Designing a minibinder against an HTH MarR-type domain-containing protein

The site on this HTH MarR-type domain-containing protein posed a problem of mixed chemistry. Tyrosines, histidines, leucines and a proline offered surfaces for packing, but they lay among acidic side chains, basic side chains and polar loop backbone. A binder had to cover the former while finding suitable partners for the latter. Every structure and outcome described here was computed by a model, and none was measured.

Target sequence: MDGPRDRNVFGAFALMISEDIVRASSSRAPEEGPAASALALIAHKPGLSVRMLAIGVGLSHAAAVRLADRLTTQGLIESRATSTDGRVRSLYLTSAGQEASAAVLAARDEVIAEGLSILNKGEMKFLADIAERVLRARLENLEHSYRICRLCCYEGCTDCPIDAELHERGLDRA

Starting binder, 63 residues: SSEAERRYERDVALGAALGRALLRRNSVREAFVLVNDWAMKNSDRSEEAHLHINRGFRLGLRQ

Backbone model:
């Protein structure tokens, strides 16, 4: 990276976009904090465990249990025991949860599209290509991918660089 | 292990086949929901099974 100017410009851009995404997503969530990401993550990765939810949304295991219980009480998610280990709970969205997660993701997508609306198609593609290179290089493991992708929508993940990188490195099979 | 690899390949192939069939009459979002409802009812519900089925689903979208 050449010169402190370019790092300052990127840093300001990243903070602005990130804050917009968080604010828009949280405005459609049932509560403040990680509930938006939890709903989006369960929508994207049906069947995830409470352990992986905690990792993806940045909570302790105990806090993730309490969040999952609140979302269950609100009728937004349900849990099922796995057939291989009855103590492991797999998380799924209810129909109401699907609607709630869709609202979160729509708000997130809208703010990104609006915030970048000055870019033409070629500039947007170039920006996405650069971001993809950095994402693939910085990806550590499967657990890290849950954190990176906690607010991604499934329509946008049809050719996901994170999924491709996990597969190429054999990180998606254990 | 070769058993883990065979299970992976089975789940990916299953996800791709289910996805292609469902996309003929459903949106991507509807098909994804249906594939995962099927997995909830018919798989061991492990995270690995869902991850592998869903990878298959995404690969099937590209065909």
């Amino acid at each position: 990276m050449d010169g402190p100017r370019d790092r300052n410009v990127f840093g300001a851009f990243a903070l602005m976009i990130s804050e917009d995404i968080v604010r828009a997503s949280s405005s459609r969530a049932p509560e403040e904090g990680p509930a938006a990401s939890a709903l989006a993550l369960i929508a994207h990765k049906p069947g995830l465990s409470v352990r992986m939810l905690a990792i993806g949304v940045g909570l302790s295991h105990a806090a993730a249990v309490r969040l999952a219980d609140r979302l269950t009480t609100q009728g937004l998610i349900e849990s099922r025991a796995t057939s291989t280990d009855g103590r492991v709970r797999s998380l799924y969205l209810t129909s109401a949860g699907q609607e709630a997660s869709a609202a979160v993701l729509a708000a997130r997508d809208e703010v990104i599209a609006e915030g970048l609306s000055i870019l033409n198609k070629g500039e947007m593609k170039f920006l996405a290509d650069i971001a993809e290179r950095v994402l693939r290089a910085r990806l550590e493991n499967l657990e890290h991918s849950y954190r990176i992708c906690r607010l991604c929508c499934y329509e946008g993940c049809t050719d996901c660089p994170i999924d491709a990188e996990l597969h190429e490195r054999g990180l998606d099979r254990a | 292990s070769s058993e883990a690899e065979r299970r992976y390949e089975r789940d990916v192939a299953l996800g791709a086949a289910l996805g292609r069939a469902l996309l003929r009459r459903n949106s991507v979002r509807e098909a994804f929901v249906l594939v995962n409802d099927w997995a909830m009812k018919n798989s061991d519900r492990s995270e690995e099974a869902h991850l592998h089925i869903n990878r298959g689903f995404r690969l099937g979208l590209r065909q």

In the starting complex, the binder's first helix met target H167 and R173, its second lay against target P46, Y92 and Y154, and its third ran from target S49 to D163 and T158. Each design was made by substituting binder residues in the best design so far, called the reference, and was compared with it. Substitutions were carried forward only when a design became the new reference.

Design 1, R29->I + R55->E, came out far behind in the prediction. Binder R29 on helix 2 had rested against target Y154, while R55 on helix 3 had formed a salt bridge with target D163 and a hydrogen bond to H167. The variant could not be placed reliably. A glutamate facing D163 would plausibly be repelled, although the two substitutions were not separated.

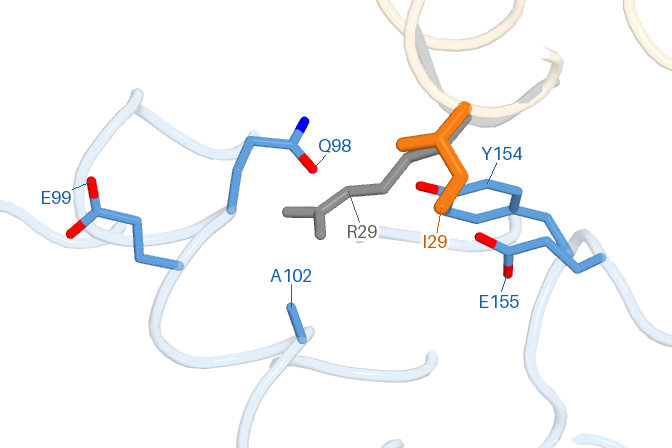
R29->I near target Y154 and E155, with the old side chain gray, the new one orange and target residues blue. Throughout, dashed lines are the polar contacts of just the one model drawn; the text goes by what most predictions agree on, which may be fewer bonds.

With E5->K + N36->D, design 2 had much weaker predicted binding. Binder E5 on helix 1 had paired with target R173, and N36 on helix 2 had touched target P46. No dependable pose emerged. Lysine facing arginine and a carboxylate against a proline ring were both possible costs.

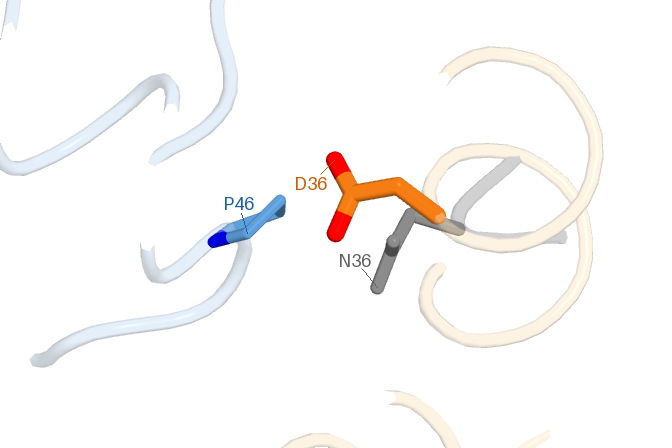
N36->D beside target P46.

Design 3 carried R6->E and was more likely to bind, by the model, so it became the reference. Neither residue at this helix 1 position made steady contact with the target. Elsewhere, binder L51 reached target D172, while binder E47 lost its hydrogen bond to target S49 and its packing against M52. These contacts did not explain the gain.

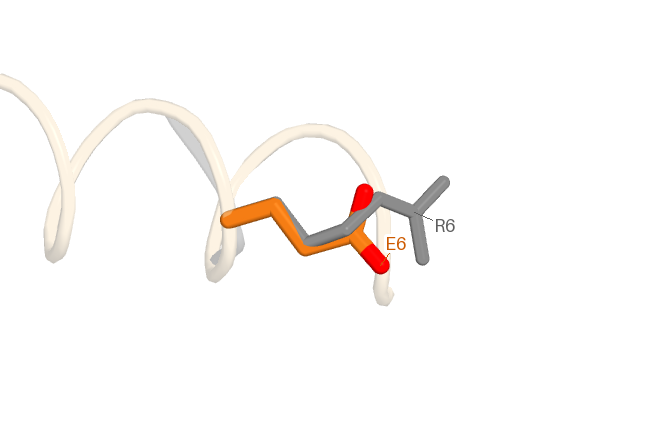
R6->E, with no target residue near enough to be drawn.

For design 4, M40->G + R58->L, predicted binding was far weaker. Binder M40 on helix 2 had only grazed the target, but R58 on helix 3 had lain against target H44 and Y154, hydrogen-bonded to the C157 backbone and paired with D163. The model found no convincing complex. Leucine could not replace those polar interactions, and glycine may also have destabilized helix 2.

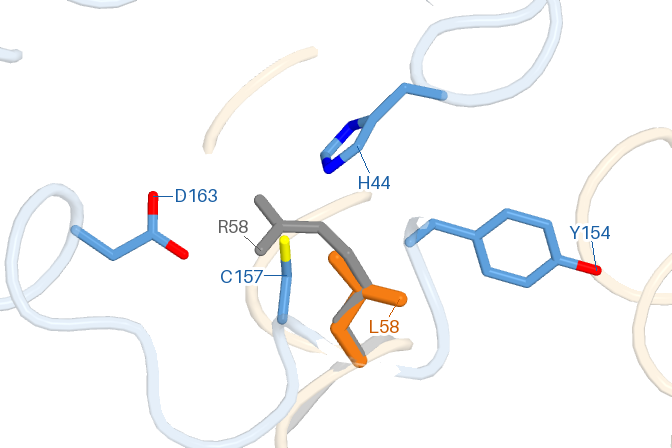
R58->L among target H44, Y154, C157 and D163.

H50->I + R58->S put design 5 far behind in the prediction. Binder H50 on helix 3 had merely brushed target P46, so the more visible loss was again at position 58, where serine was probably too short to reach target D163. With two substitutions and no reliable pose, that remained an inference.

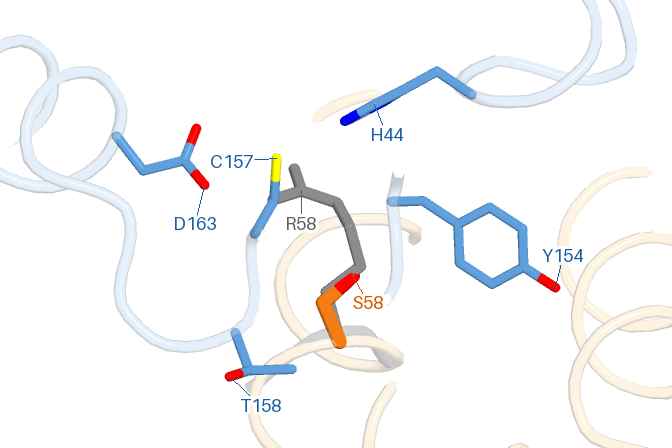
R58->S with target H44, Y154, T158 and D163.

Design 6, D37->K + R62->Y, was much less likely to bind, by the model. Binder D37 on helix 2 had paired with target R80 and hydrogen-bonded to Y92, while R62 in the binder's tail had paired with target D159. The variant's placement was uncertain, perhaps because each substitution removed a complementary charge.

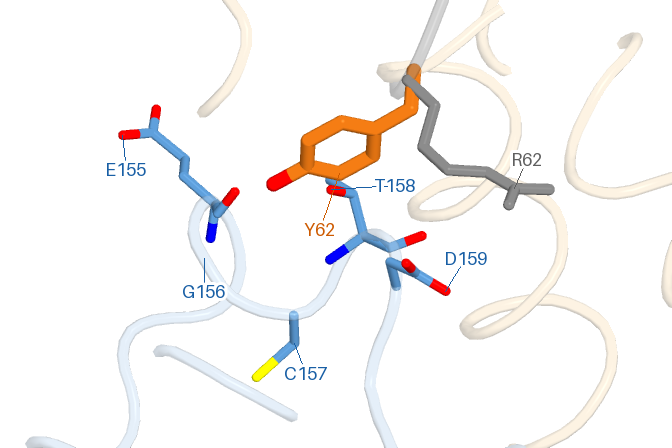
R62->Y near target T158 and D159.

Predicted binding was much weaker for design 7, E5->R + F32->Y. On helix 2, binder Y32 kept the phenylalanine's packing against target H44, P46 and Y154 and added a hydrogen bond to the H44 backbone. Binder position 5, however, lost its salt bridge to target R173 and only skimmed H167. The charge reversal may have outweighed any benefit from the hydroxyl.

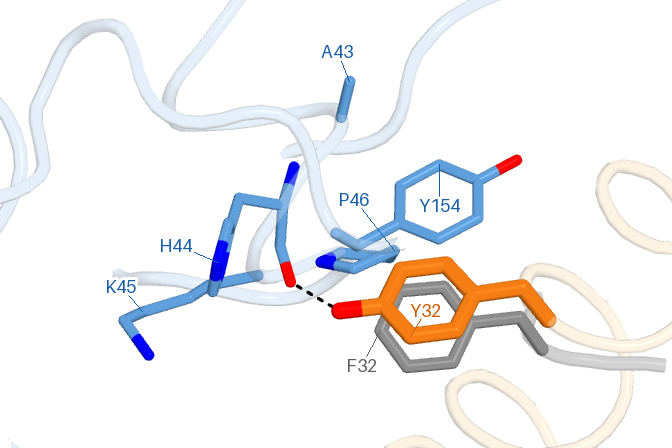
F32->Y beside target H44, P46 and Y154.

Design 8 combined F32->Y + N42->Y and came out behind in the prediction. Binder Y32 again hydrogen-bonded to the backbone of target H44, though it no longer packed against that residue. Binder loop position 42 had no lasting contact before or after. In neither pairing was the extra hydrogen bond enough to improve the design.

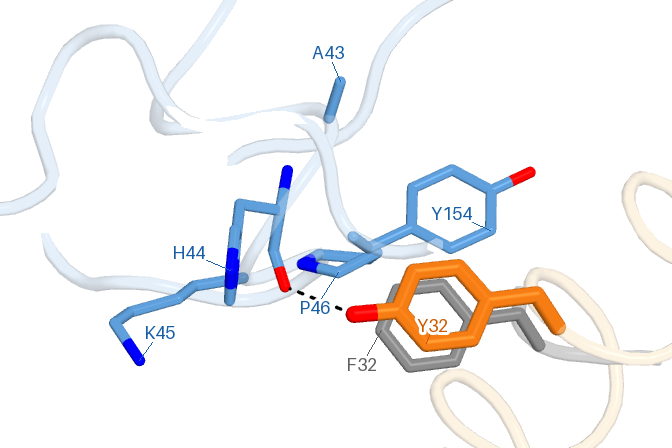
F32->Y with target A43 through P46 and Y154.

By the model, R55->K + R62->E made design 9 far less likely to bind. Binder R55 had formed salt bridges with target D163 and D172, and binder R62 with target D159. No trustworthy pose remained. Lysine preserved its position's charge, making the reversal beside D159 the likelier cause, though losing arginine's reach could also have mattered.

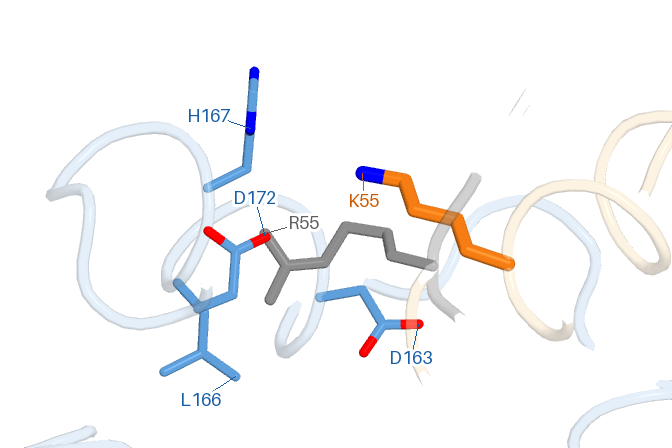
R55->K near target D163, H167 and D172.

Design 10, A4->E + Y8->D, had weaker predicted binding. These helix 1 positions had packed against target R173 and H167, respectively, and both new carboxylates paired with R173. The pose shifted, however, breaking the salt bridges from binder E5 to target R173 and from binder D37 to target R80. The added acids apparently competed for a partner that was already engaged.

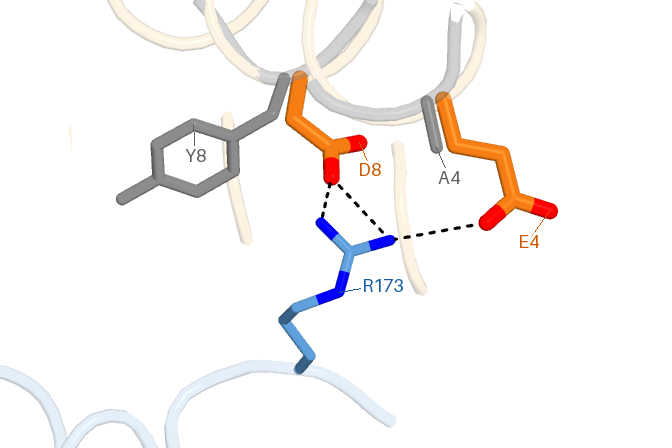
A4->E + Y8->D with target R173.

Design 11, F32->S + R45->L, came out far ahead in the prediction and became the reference. Binder S32 kept contact with target Y154 but gave up H44 and P46. In the binder's loop, R45 had touched target T84, whereas L45 had no steady partner. The binder shifted, gaining hydrogen bonds from Y8 to target H167 and from N36 to the target L93 backbone, along with packing of V33 against target Q98. Removing the bulky ring may have let helix 2 settle differently, but this comparison could not divide the credit.

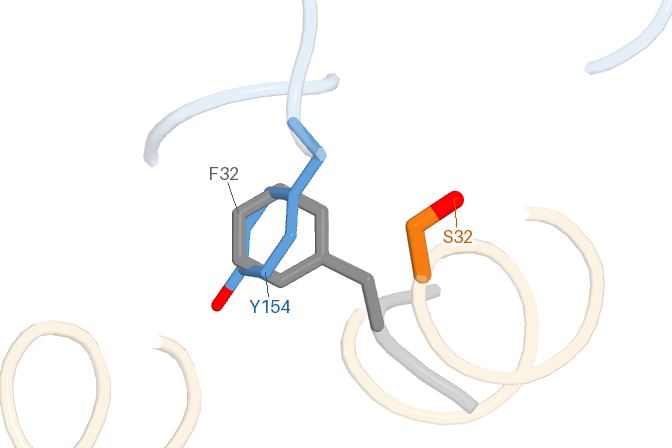
F32->S beside target Y154.

R29->A + N54->Q left design 12 about level in the prediction, and the reference stayed. Binder position 29 lost a salt bridge to target E155. On helix 3, N54 had hydrogen-bonded to target Y154 and the H44 backbone, whereas the longer Q54 bonded to the target P46 backbone. New packing by binder A31 and V35 may have offset the losses.

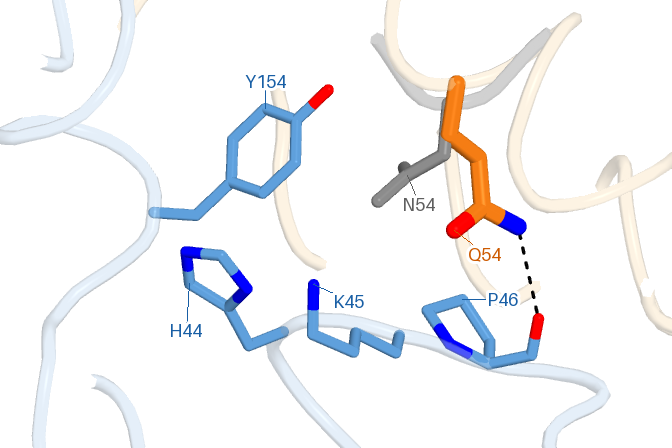
N54->Q among target H44, P46 and Y154.

Design 13 made the single substitution L45->R, and predicted binding was far weaker. The model could no longer place the binder with confidence, even though L45 had made no steady target contact. This reversion showed that leucine was strongly preferred to arginine once S32 was present. The contacts did not explain why, though an effect on the binder's loop shape was possible.

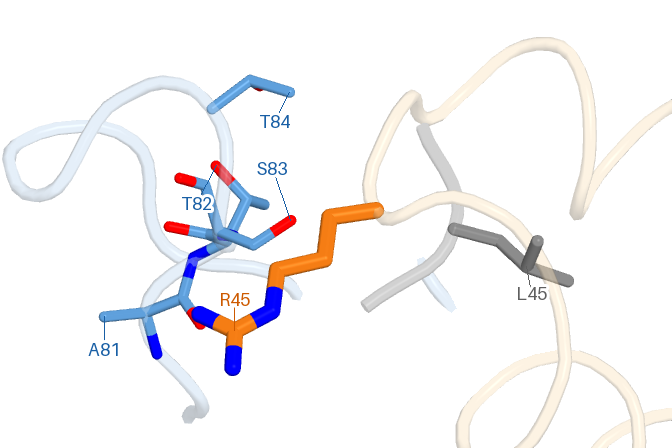
L45->R near target A81 through T84.

Design 14, R55->L + R58->M, fell far behind in the prediction. Binder R55 had hydrogen-bonded to the backbone of target D163 and lain against H167, while binder R58 had paired with the D163 carboxylate. No reliable complex was found. Nonpolar replacements probably suited this acidic patch poorly.

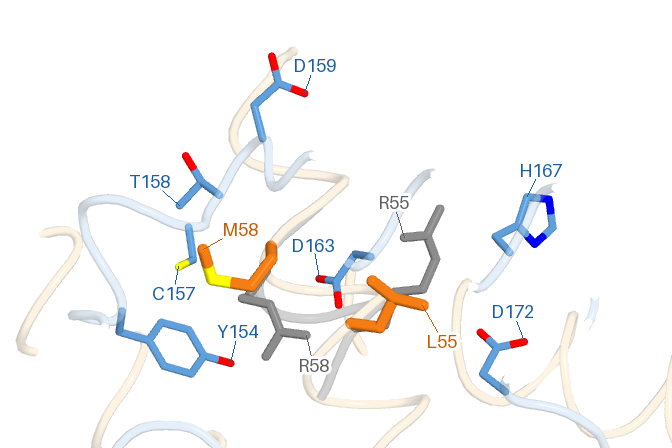
R55->L + R58->M with target Y154, D163 and H167.

With E30->Q + R58->K, design 15 had stronger predicted binding and became the reference. Binder K58 retained the salt bridge to target D163 and the packing against Y154 and C157, added a hydrogen bond to H44 and contact with T158, and avoided the arginine's close approach to the like charge of target K45. Lysine thus seemed to position its charge better. Binder position 30 on helix 2 had no steady contact either way, but an indirect contribution could not be excluded.

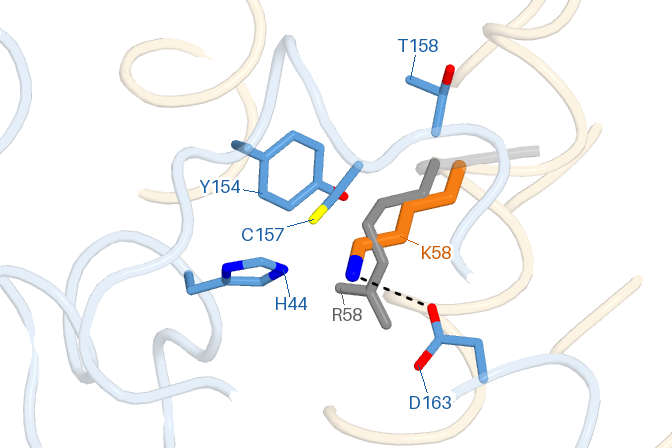
R58->K among target H44, Y154, T158 and D163.

Design 16, S43->L + S46->N, was far less likely to bind, by the model. In the binder's loop, L43 still lay against target R80 and Y92 but lost serine's hydrogen bond to R80, while position 46 still only grazed target T84. Hydrogen bonds from binder V33 and D37 to target Q98, and from the binder M40 backbone to target R80, also disappeared. The bulkier leucine may have disturbed the seating of helix 2.

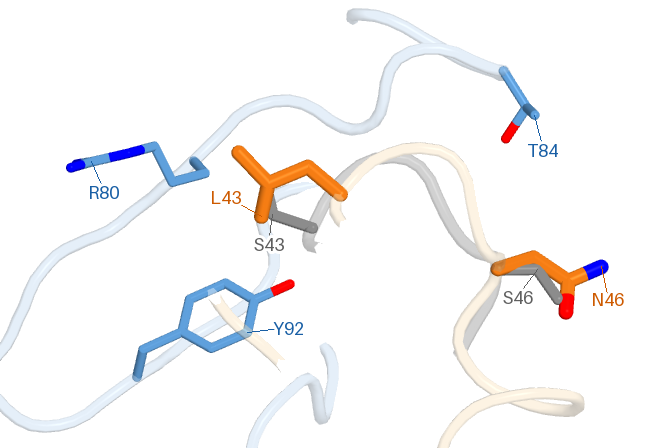
S43->L + S46->N with target R80, T84 and Y92.

S43->P + H50->R placed design 17 behind in the prediction. Binder R50 preserved histidine's contact with target G47 and hydrogen bond to Y92, whereas binder P43 lost hold of target R80. Despite new contacts elsewhere, the hydrogen bonds to target Q98 vanished again, suggesting that S43 helped to position helix 2.

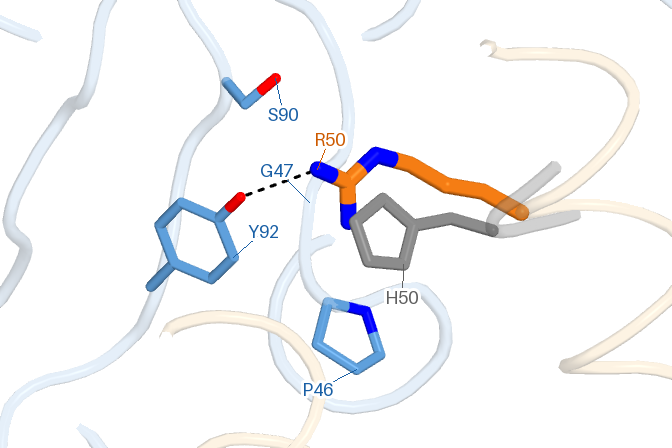
H50->R beside target G47 and Y92.

For design 18, L51->R + R62->H, predicted binding was weaker. On helix 3, binder R51 still touched target L142, but brought a charge to a nonpolar contact. Binder H62 stayed against target T158 and D159 without the salt bridge to D159, as expected of a largely neutral side chain. Either substitution could have accounted for the decline.

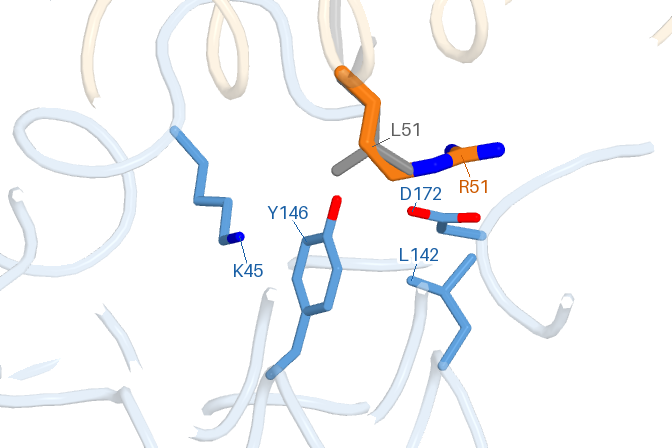
L51->R near target K45, L142, Y146 and D172.

The best design overall was design 15, which carried R6->E + E30->Q + F32->S + R45->L + R58->K. It came out far ahead of the start in the prediction, and its interface was modelled with confidence.

Final sequence: SSEAEERYERDVALGAALGRALLRRNSVRQASVLVNDWAMKNSDLSEEAHLHINRGFKLGLRQ

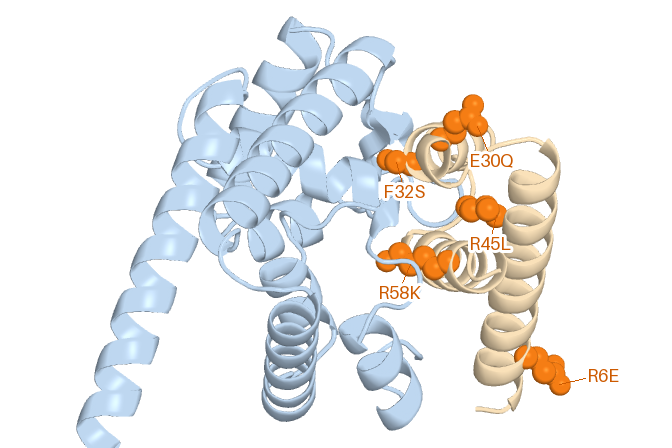
The whole final complex, with the target pale blue, the binder pale orange and side chains that differ from the start as orange spheres.

Taken together, the predictions favored positive side chains on binder helix 3 and the tail: K58 against target D163, R62 against target D159, and R55 nearby against target H167. Binder L51 supplied a nonpolar partner for target L142, while binder E47, H50 and N54 hydrogen-bonded to target S49, Y92 and Y154, respectively. On helix 2, the favored arrangement set compact A31, S32 and V35 against target Y154, with polar N36 and D37 reaching the target L93 backbone and Q98. The binder's loop did best with a small hydrogen-bonding S43 beside target R80, and with L45 accompanying S32. Helix 1 did best with acidic residues at positions 5 and 6 and an aromatic Y8 against target H167.

The predictions disfavored designs that removed or reversed the positive charges at binder positions 55, 58 and 62, made position 5 basic, put leucine or proline at 43, or restored R45 alongside S32. Most of these preferences came from paired substitutions and remained inferences. The two that were isolated, at binder positions 6 and 45, involved residues without steady target contact, so predicted binding also depended on positions outside the visible interface.